The target was the TGS domain of Obg-like ATPase 1 from Arabidopsis thaliana.

Target sequence: NLIYFFTAGPDEVKCWQIRRQSKAPQAAGAIHTDFERGFICAEVMKFEDLKELGNEPAVKAAGKYRQEGKTYVVQDGDIIFFKF

Starting antibody Fv, numbered sequentially along each chain: VH: QVQLQQSGPRLVRPSQTLSLTCAISGDSVDNRYDSWSWIRQSPSRGLEWLGRTKYFYGWDNKYAVSVESRITVNPDTSRNQFTLQLNSVTPEDTALYYCARRSVRSEVAGAFDYWGQGTLVTVSS VL: QSALTQPASVSGSPGQSITISCTGTSSDLKDDEDVHWYQQHPDKAPKVLLYEDSKRPSGVSSRFSGSKSGNTASLTISGLQAEDQADYHCQSFIIGIDFVFGGGTKLTVL

Nothing here was measured experimentally; all structures and binding effects are computational predictions.

## Heavy Tyr33

The first mutation was phenylalanine in place of heavy Tyr33, and the predicted verdict was stabilizing for binding. The ring still lay against target His32 and Phe35 and now also reached Asp34. Shedding the hydroxyl may have let it settle closer, although heavy Arg102 lost its contact with target Ile40. This mutant became the incumbent, the best design so far and the base for further mutations.

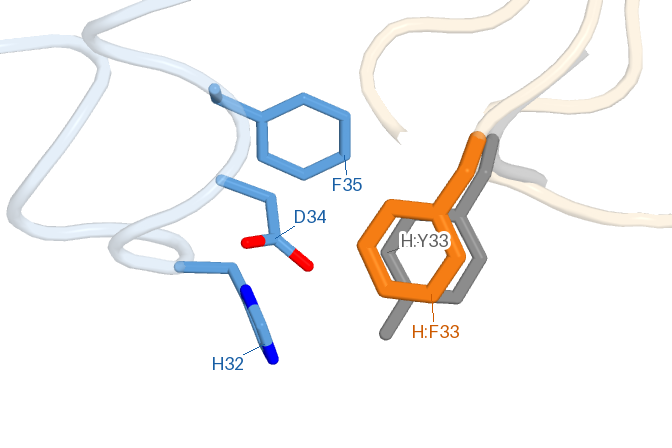
Phenylalanine (orange) in place of heavy Tyr33 (gray), with target His32, Asp34 and Phe35 (blue). Throughout, dashed lines are the polar contacts of just the one model drawn; the text follows the consensus of the predictions, so the two can differ.

## Heavy Phe33, light Asp32 and Phe93

There was reason to expect that asparagine in place of heavy Phe33, tyrosine in place of light Asp32 and tryptophan in place of light Phe93 weakened binding. The small, polar asparagine only grazed target Phe35, the tyrosine lost a hydrogen bond to the backbone of target Lys70, and the tryptophan gave up target Lys83. Any of these losses could have mattered.

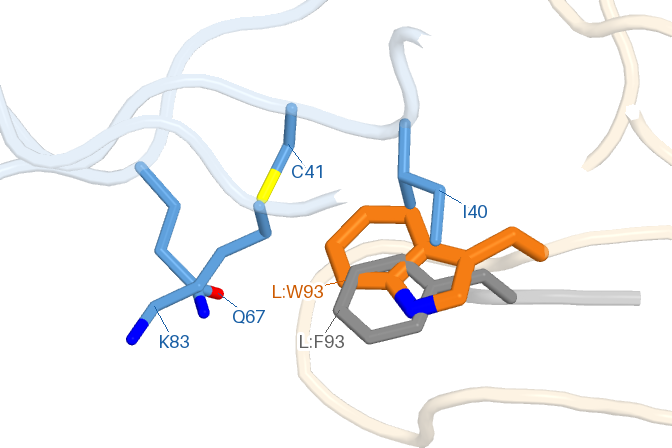
Tryptophan in place of light Phe93, with target Ile40, Cys41 and Lys83.

## Heavy Arg32

Carrying isoleucine in place of heavy Arg32, the binder was predicted to match the incumbent. Arginine had only brushed target Ile31 and Phe35, whereas isoleucine rested against Phe35. That hydrophobic contact was apparently too little by itself, and the incumbent stayed.

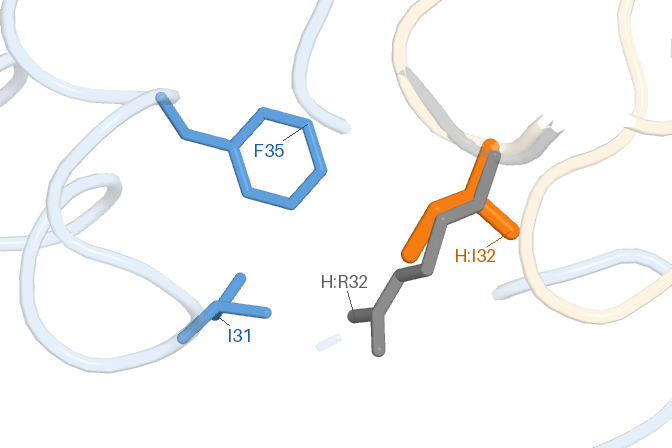
Isoleucine in place of heavy Arg32, with target Ile31 and Phe35.

## Heavy Arg32, Phe56 and Glu107

This mutant had glutamate in place of heavy Arg32, tyrosine in place of heavy Phe56 and aspartate in place of heavy Glu107. The computed verdict was neutral for binding, and it was set aside. Neither acid engaged the target, while the tyrosine kept target Phe35 but lost Ile31 and Phe84. A new salt bridge from heavy Asp60 to target Lys83 may have compensated.

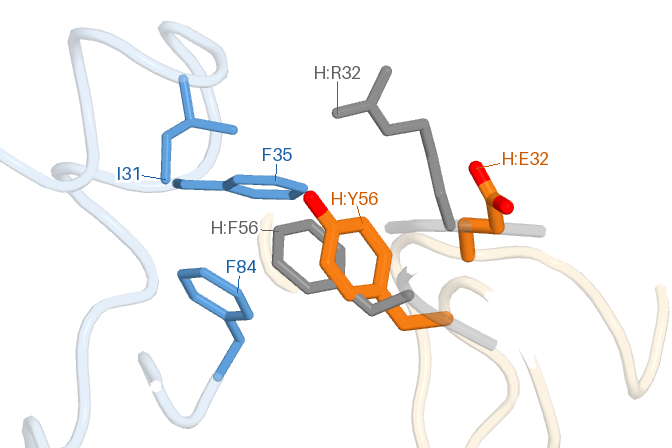
Tyrosine and glutamate in place of heavy Phe56 and Arg32, with target Ile31, Phe35 and Phe84.

## Heavy Phe33, Asp60 and Ala109

Arginine in place of heavy Phe33, valine in place of heavy Asp60 and lysine in place of heavy Ala109 were expected to make binding far weaker. The complex could not be modelled reliably, so the new contacts were unknown. Plausibly, arginine suited the aromatic site poorly, or lysine was repelled by nearby target Arg37.

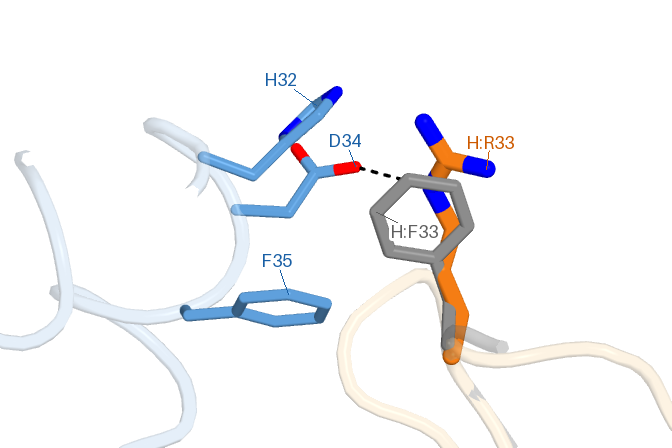
Arginine in place of heavy Phe33, with target His32, Asp34 and Phe35.

## Heavy Phe33 and Val104

With valine in place of heavy Phe33 and tryptophan in place of heavy Val104, the predicted interaction was far weaker than the incumbent's. No trustworthy placement emerged. Heavy Val104 had nestled among target Asp34, Phe35, Gly38 and Phe84, where tryptophan may not fit, but losing the heavy Phe33 ring could also have contributed.

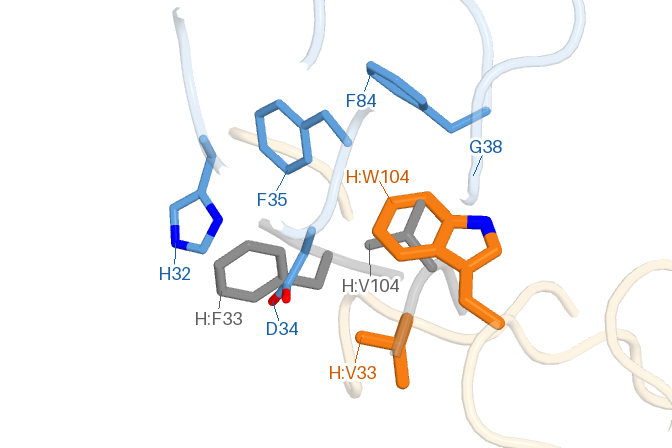
Tryptophan and valine in place of heavy Val104 and Phe33, with target Asp34, Phe35 and Phe84.

## Heavy Ser106, light Asp32 and Phe93

The mutations were tyrosine in place of heavy Ser106, lysine in place of light Asp32 and methionine in place of light Phe93. The predicted verdict was strongly destabilizing for binding. The original residues had touched target Arg37, Lys70 and the Ile40 patch, respectively. The new geometry was too uncertain to read, though putting a positive charge near target Lys70 may have hurt.

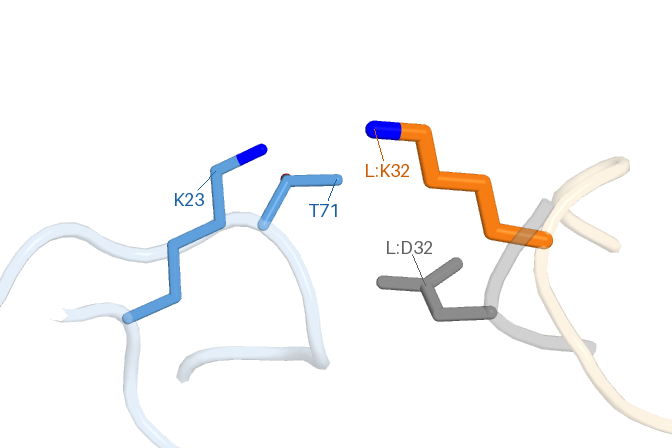
Lysine in place of light Asp32, with target Lys23 and Thr71 and the old binder overlaid on the new pose.

## Heavy Arg32 and Tyr57

There was reason to expect stronger binding from isoleucine in place of heavy Arg32 together with glutamine in place of heavy Tyr57. Isoleucine again met target Phe35. Glutamine preserved the backbone hydrogen bond with target Asp11 and added hydrogen bonds to the Thr7 side chain and the backbones of Thr7 and Glu12.

An amide can both donate and accept hydrogen bonds, which suits exposed strand backbone. Since isoleucine alone had been neutral, glutamine probably drove the gain. Both mutations entered the incumbent.

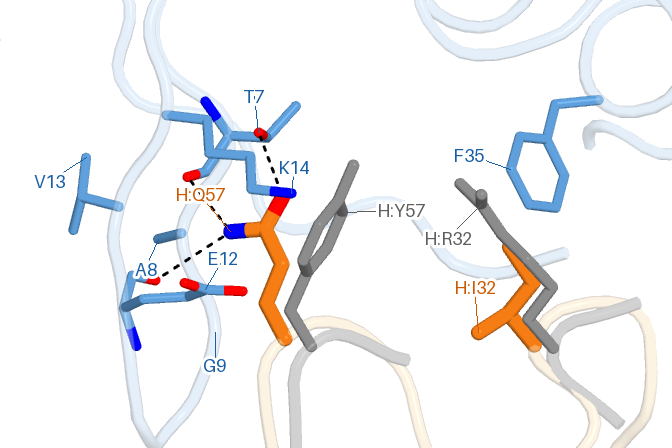
Glutamine and isoleucine in place of heavy Tyr57 and Arg32, with target Thr7, Glu12 and Phe35.

## Light Asp32

Carrying glutamine in place of light Asp32, the binder was predicted to bind about as well as the incumbent. The hydrogen bond to the backbone of target Lys70 survived while packing shifted to Thr71, suggesting that the negative charge was dispensable. The mutation was not kept.

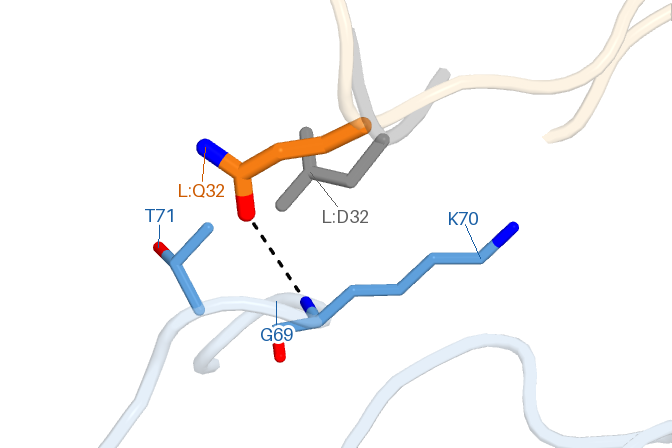
Glutamine in place of light Asp32, with target Gly69, Lys70 and Thr71.

## Heavy Lys54

The change was phenylalanine in place of heavy Lys54, and the computed verdict was neutral. Both side chains leaned on target Phe84, so the ring seemingly offered little beyond lysine's hydrocarbon stem. The incumbent stood.

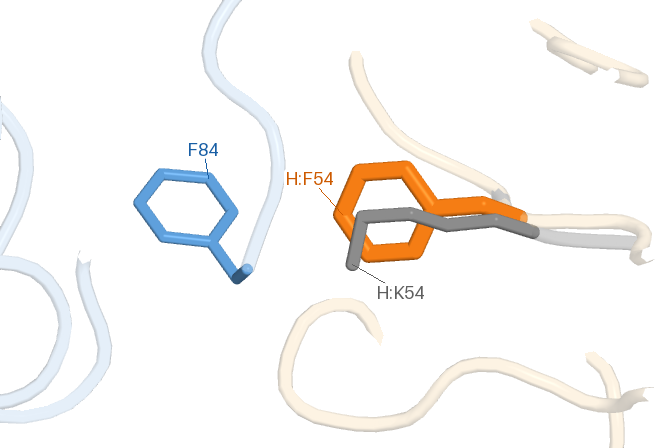
Phenylalanine in place of heavy Lys54, with target Phe84.

## Heavy Arg105 and light Asp32

Tyrosine in place of heavy Arg105 and methionine in place of light Asp32 were expected to weaken binding greatly. Tyrosine traded the salt bridge with target Asp34 for a hydrogen bond, and methionine let go of target Lys70. Heavy Val104 also lost its packing against target Asp34, Phe35 and Phe84, so the damage appeared to spread beyond the mutated sites.

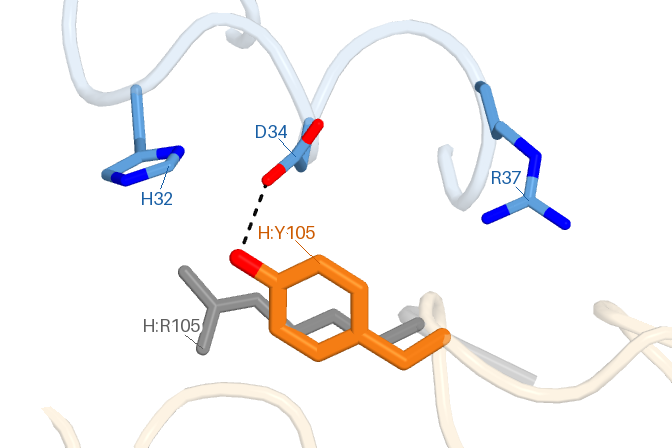
Tyrosine in place of heavy Arg105, with target His32, Asp34 and Arg37.

## Heavy Phe56, Asp60 and Arg105

With glutamine in place of heavy Phe56, glutamate in place of heavy Asp60 and lysine in place of heavy Arg105, the modelled interaction was weaker than the incumbent's. Lysine retained the salt bridge to target Asp34, and glutamate formed one with target Lys83. However, the new glutamine left target Ile31 and Phe35 for Phe84, and heavy Gln57 lost its hydrogen bonds to target Thr7. Those losses perhaps outweighed the charge pairing.

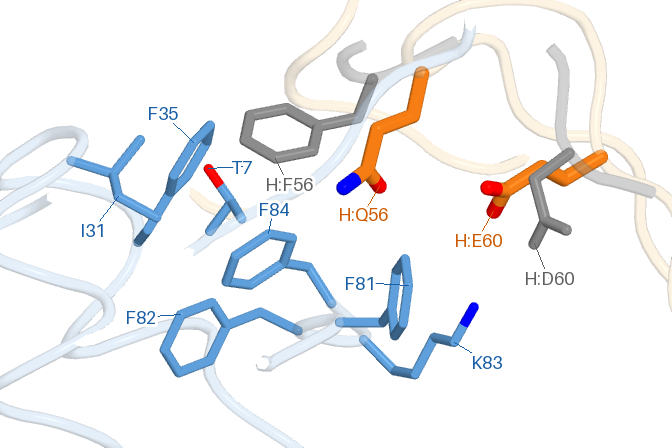
Glutamine and glutamate in place of heavy Phe56 and Asp60, with target Phe35, Lys83 and Phe84.

## Heavy Trp59 and Arg105

This mutant had leucine in place of heavy Trp59 and tyrosine in place of heavy Arg105. The predicted verdict was destabilizing for binding. Leucine lost only glancing contacts with target Pro10 and Asp11, while tyrosine again forfeited the salt bridge to target Asp34. The missing charge seemed the likelier cause, though it was not tested alone.

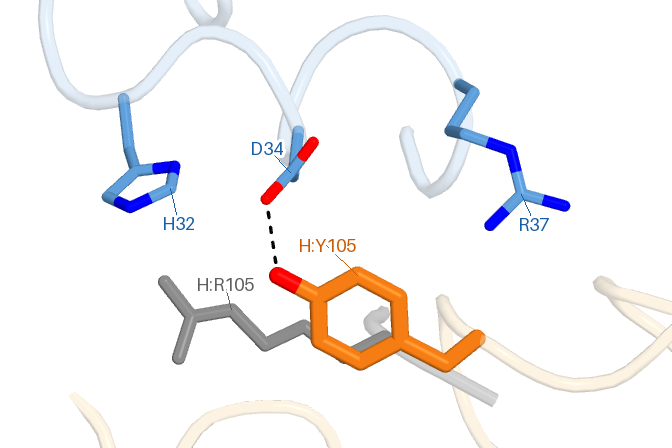
Tyrosine in place of heavy Arg105, with target His32, Asp34 and Arg37.

## Heavy Phe56 and Gly110

Glutamine in place of heavy Phe56 and asparagine in place of heavy Gly110 were expected to make binding neither stronger nor weaker. Glutamine again left target Ile31 and Phe35, this time hydrogen bonding to the Phe82 backbone. Asparagine reached target Gly38 and Ile40, which glycine had not. Gains and losses may have cancelled, and neither mutation was kept.

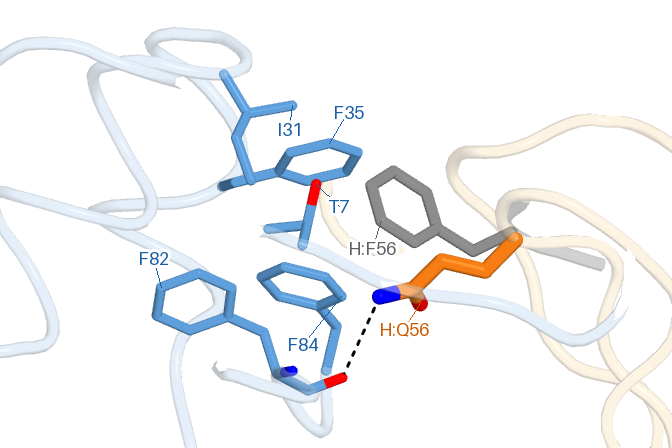
Glutamine in place of heavy Phe56, with target Phe35, Phe82 and Phe84.

## Heavy Asp60 and Ala109, light Asp53

Carrying glutamate in place of heavy Asp60, valine in place of heavy Ala109 and asparagine in place of light Asp53, the binder formed a stronger predicted interaction than the incumbent. Valine pressed against target Arg37, which the smaller alanine had only skimmed. Glutamate lost aspartate's contact with target Phe81, and light position 53 had no lasting contact before or after. Valine offered the most visible explanation, but no mutant isolated it. All three were carried forward.

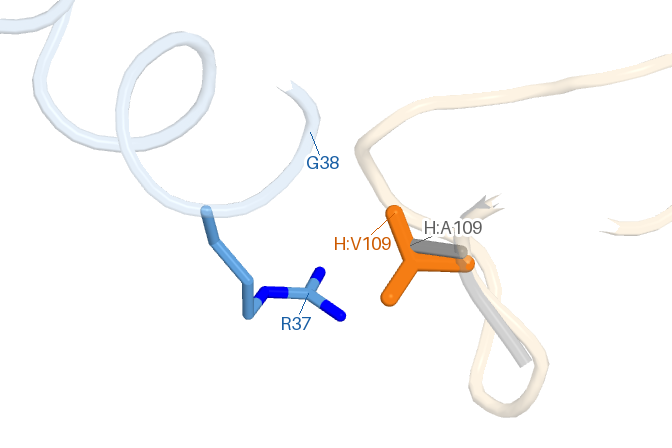
Valine in place of heavy Ala109, with target Arg37 and Gly38.

## Heavy Ile32 and Arg102

The mutations were methionine in place of heavy Ile32 and isoleucine in place of heavy Arg102, and the computed verdict was neutral. Methionine stayed against target Phe35, while isoleucine could not reproduce arginine's hydrogen bond to the target Phe84 backbone. A new salt bridge between light Asp98 and target Lys83 may have offset this. The incumbent remained.

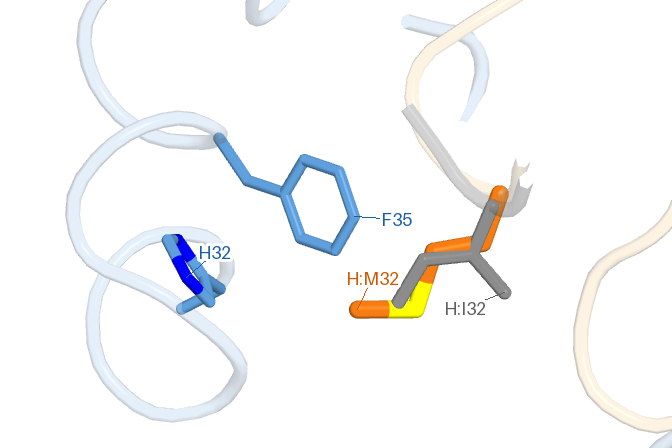
Methionine in place of heavy Ile32, with target His32 and Phe35.

## Heavy Ser106, light Asp34 and Phe93

There was reason to expect that tryptophan in place of heavy Ser106, glutamine in place of light Asp34 and isoleucine in place of light Phe93 weakened binding. Tryptophan lost the backbone hydrogen bond to target Arg37, glutamine lost the salt bridge to target Lys70, and isoleucine held target Ile40 but not Cys41 or Lys83. Their separate costs could not be told apart.

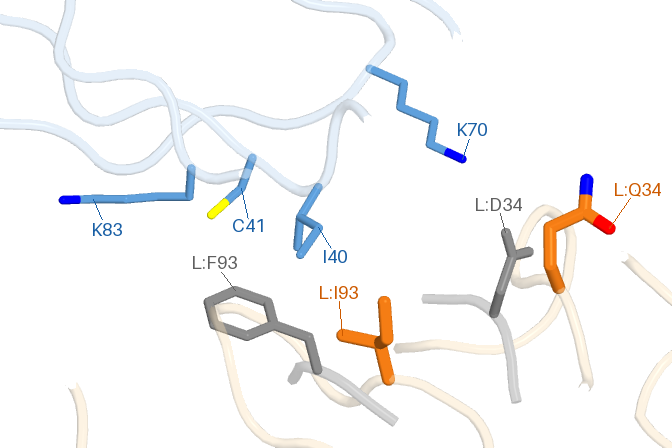
Isoleucine and glutamine in place of light Phe93 and Asp34, with target Ile40, Cys41, Lys70 and Lys83.

## What the predictions favored

The best design overall was: VH: QVQLQQSGPRLVRPSQTLSLTCAISGDSVDNIFDSWSWIRQSPSRGLEWLGRTKYFQGWENKYAVSVESRITVNPDTSRNQFTLQLNSVTPEDTALYYCARRSVRSEVVGAFDYWGQGTLVTVSS VL: QSALTQPASVSGSPGQSITISCTGTSSDLKDDEDVHWYQQHPDKAPKVLLYENSKRPSGVSSRFSGSKSGNTASLTISGLQAEDQADYHCQSFIIGIDFVFGGGTKLTVL

It carried heavy Ile32, Phe33, Gln57, Glu60 and Val109, plus light Asn53. Its predicted binding was far better than the starting antibody's, with moderate confidence in the modelled interface.

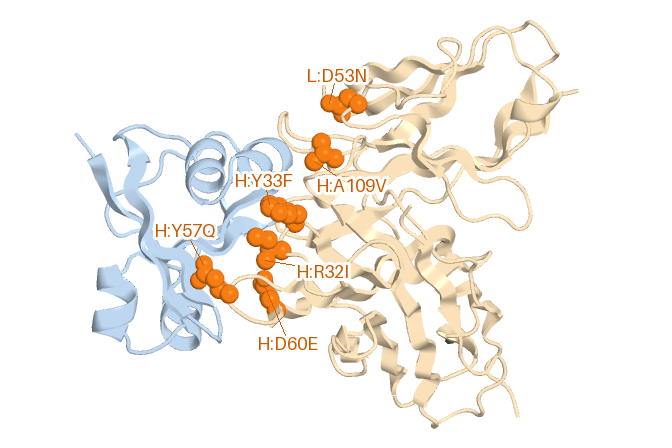
The final complex, with the target pale blue, the binder pale orange and mutated side chains as orange spheres.

The predictions favored hydrophobic cover around target Phe35, with phenylalanine at heavy 33 and compact valine at heavy 104, flanked by the more tolerant heavy 32 and 56. They also favored an amide at heavy 57 for target Thr7 and Glu12, and possibly valine at heavy 109 against target Arg37.

On the evidence of combined mutations, the features worth preserving were a positive charge at heavy 105 for target Asp34, phenylalanine at light 93 for the target Ile40 patch, and, facing target Lys70, an acid at light 34 and a hydrogen-bonding aspartate or glutamine at light 32. The changes to avoid, all seen in mutants with weaker predicted binding, were removing the ring at heavy 33, adding bulky aromatics at heavy 104 or 106, and giving up the salt bridges to target Asp34 or Lys70.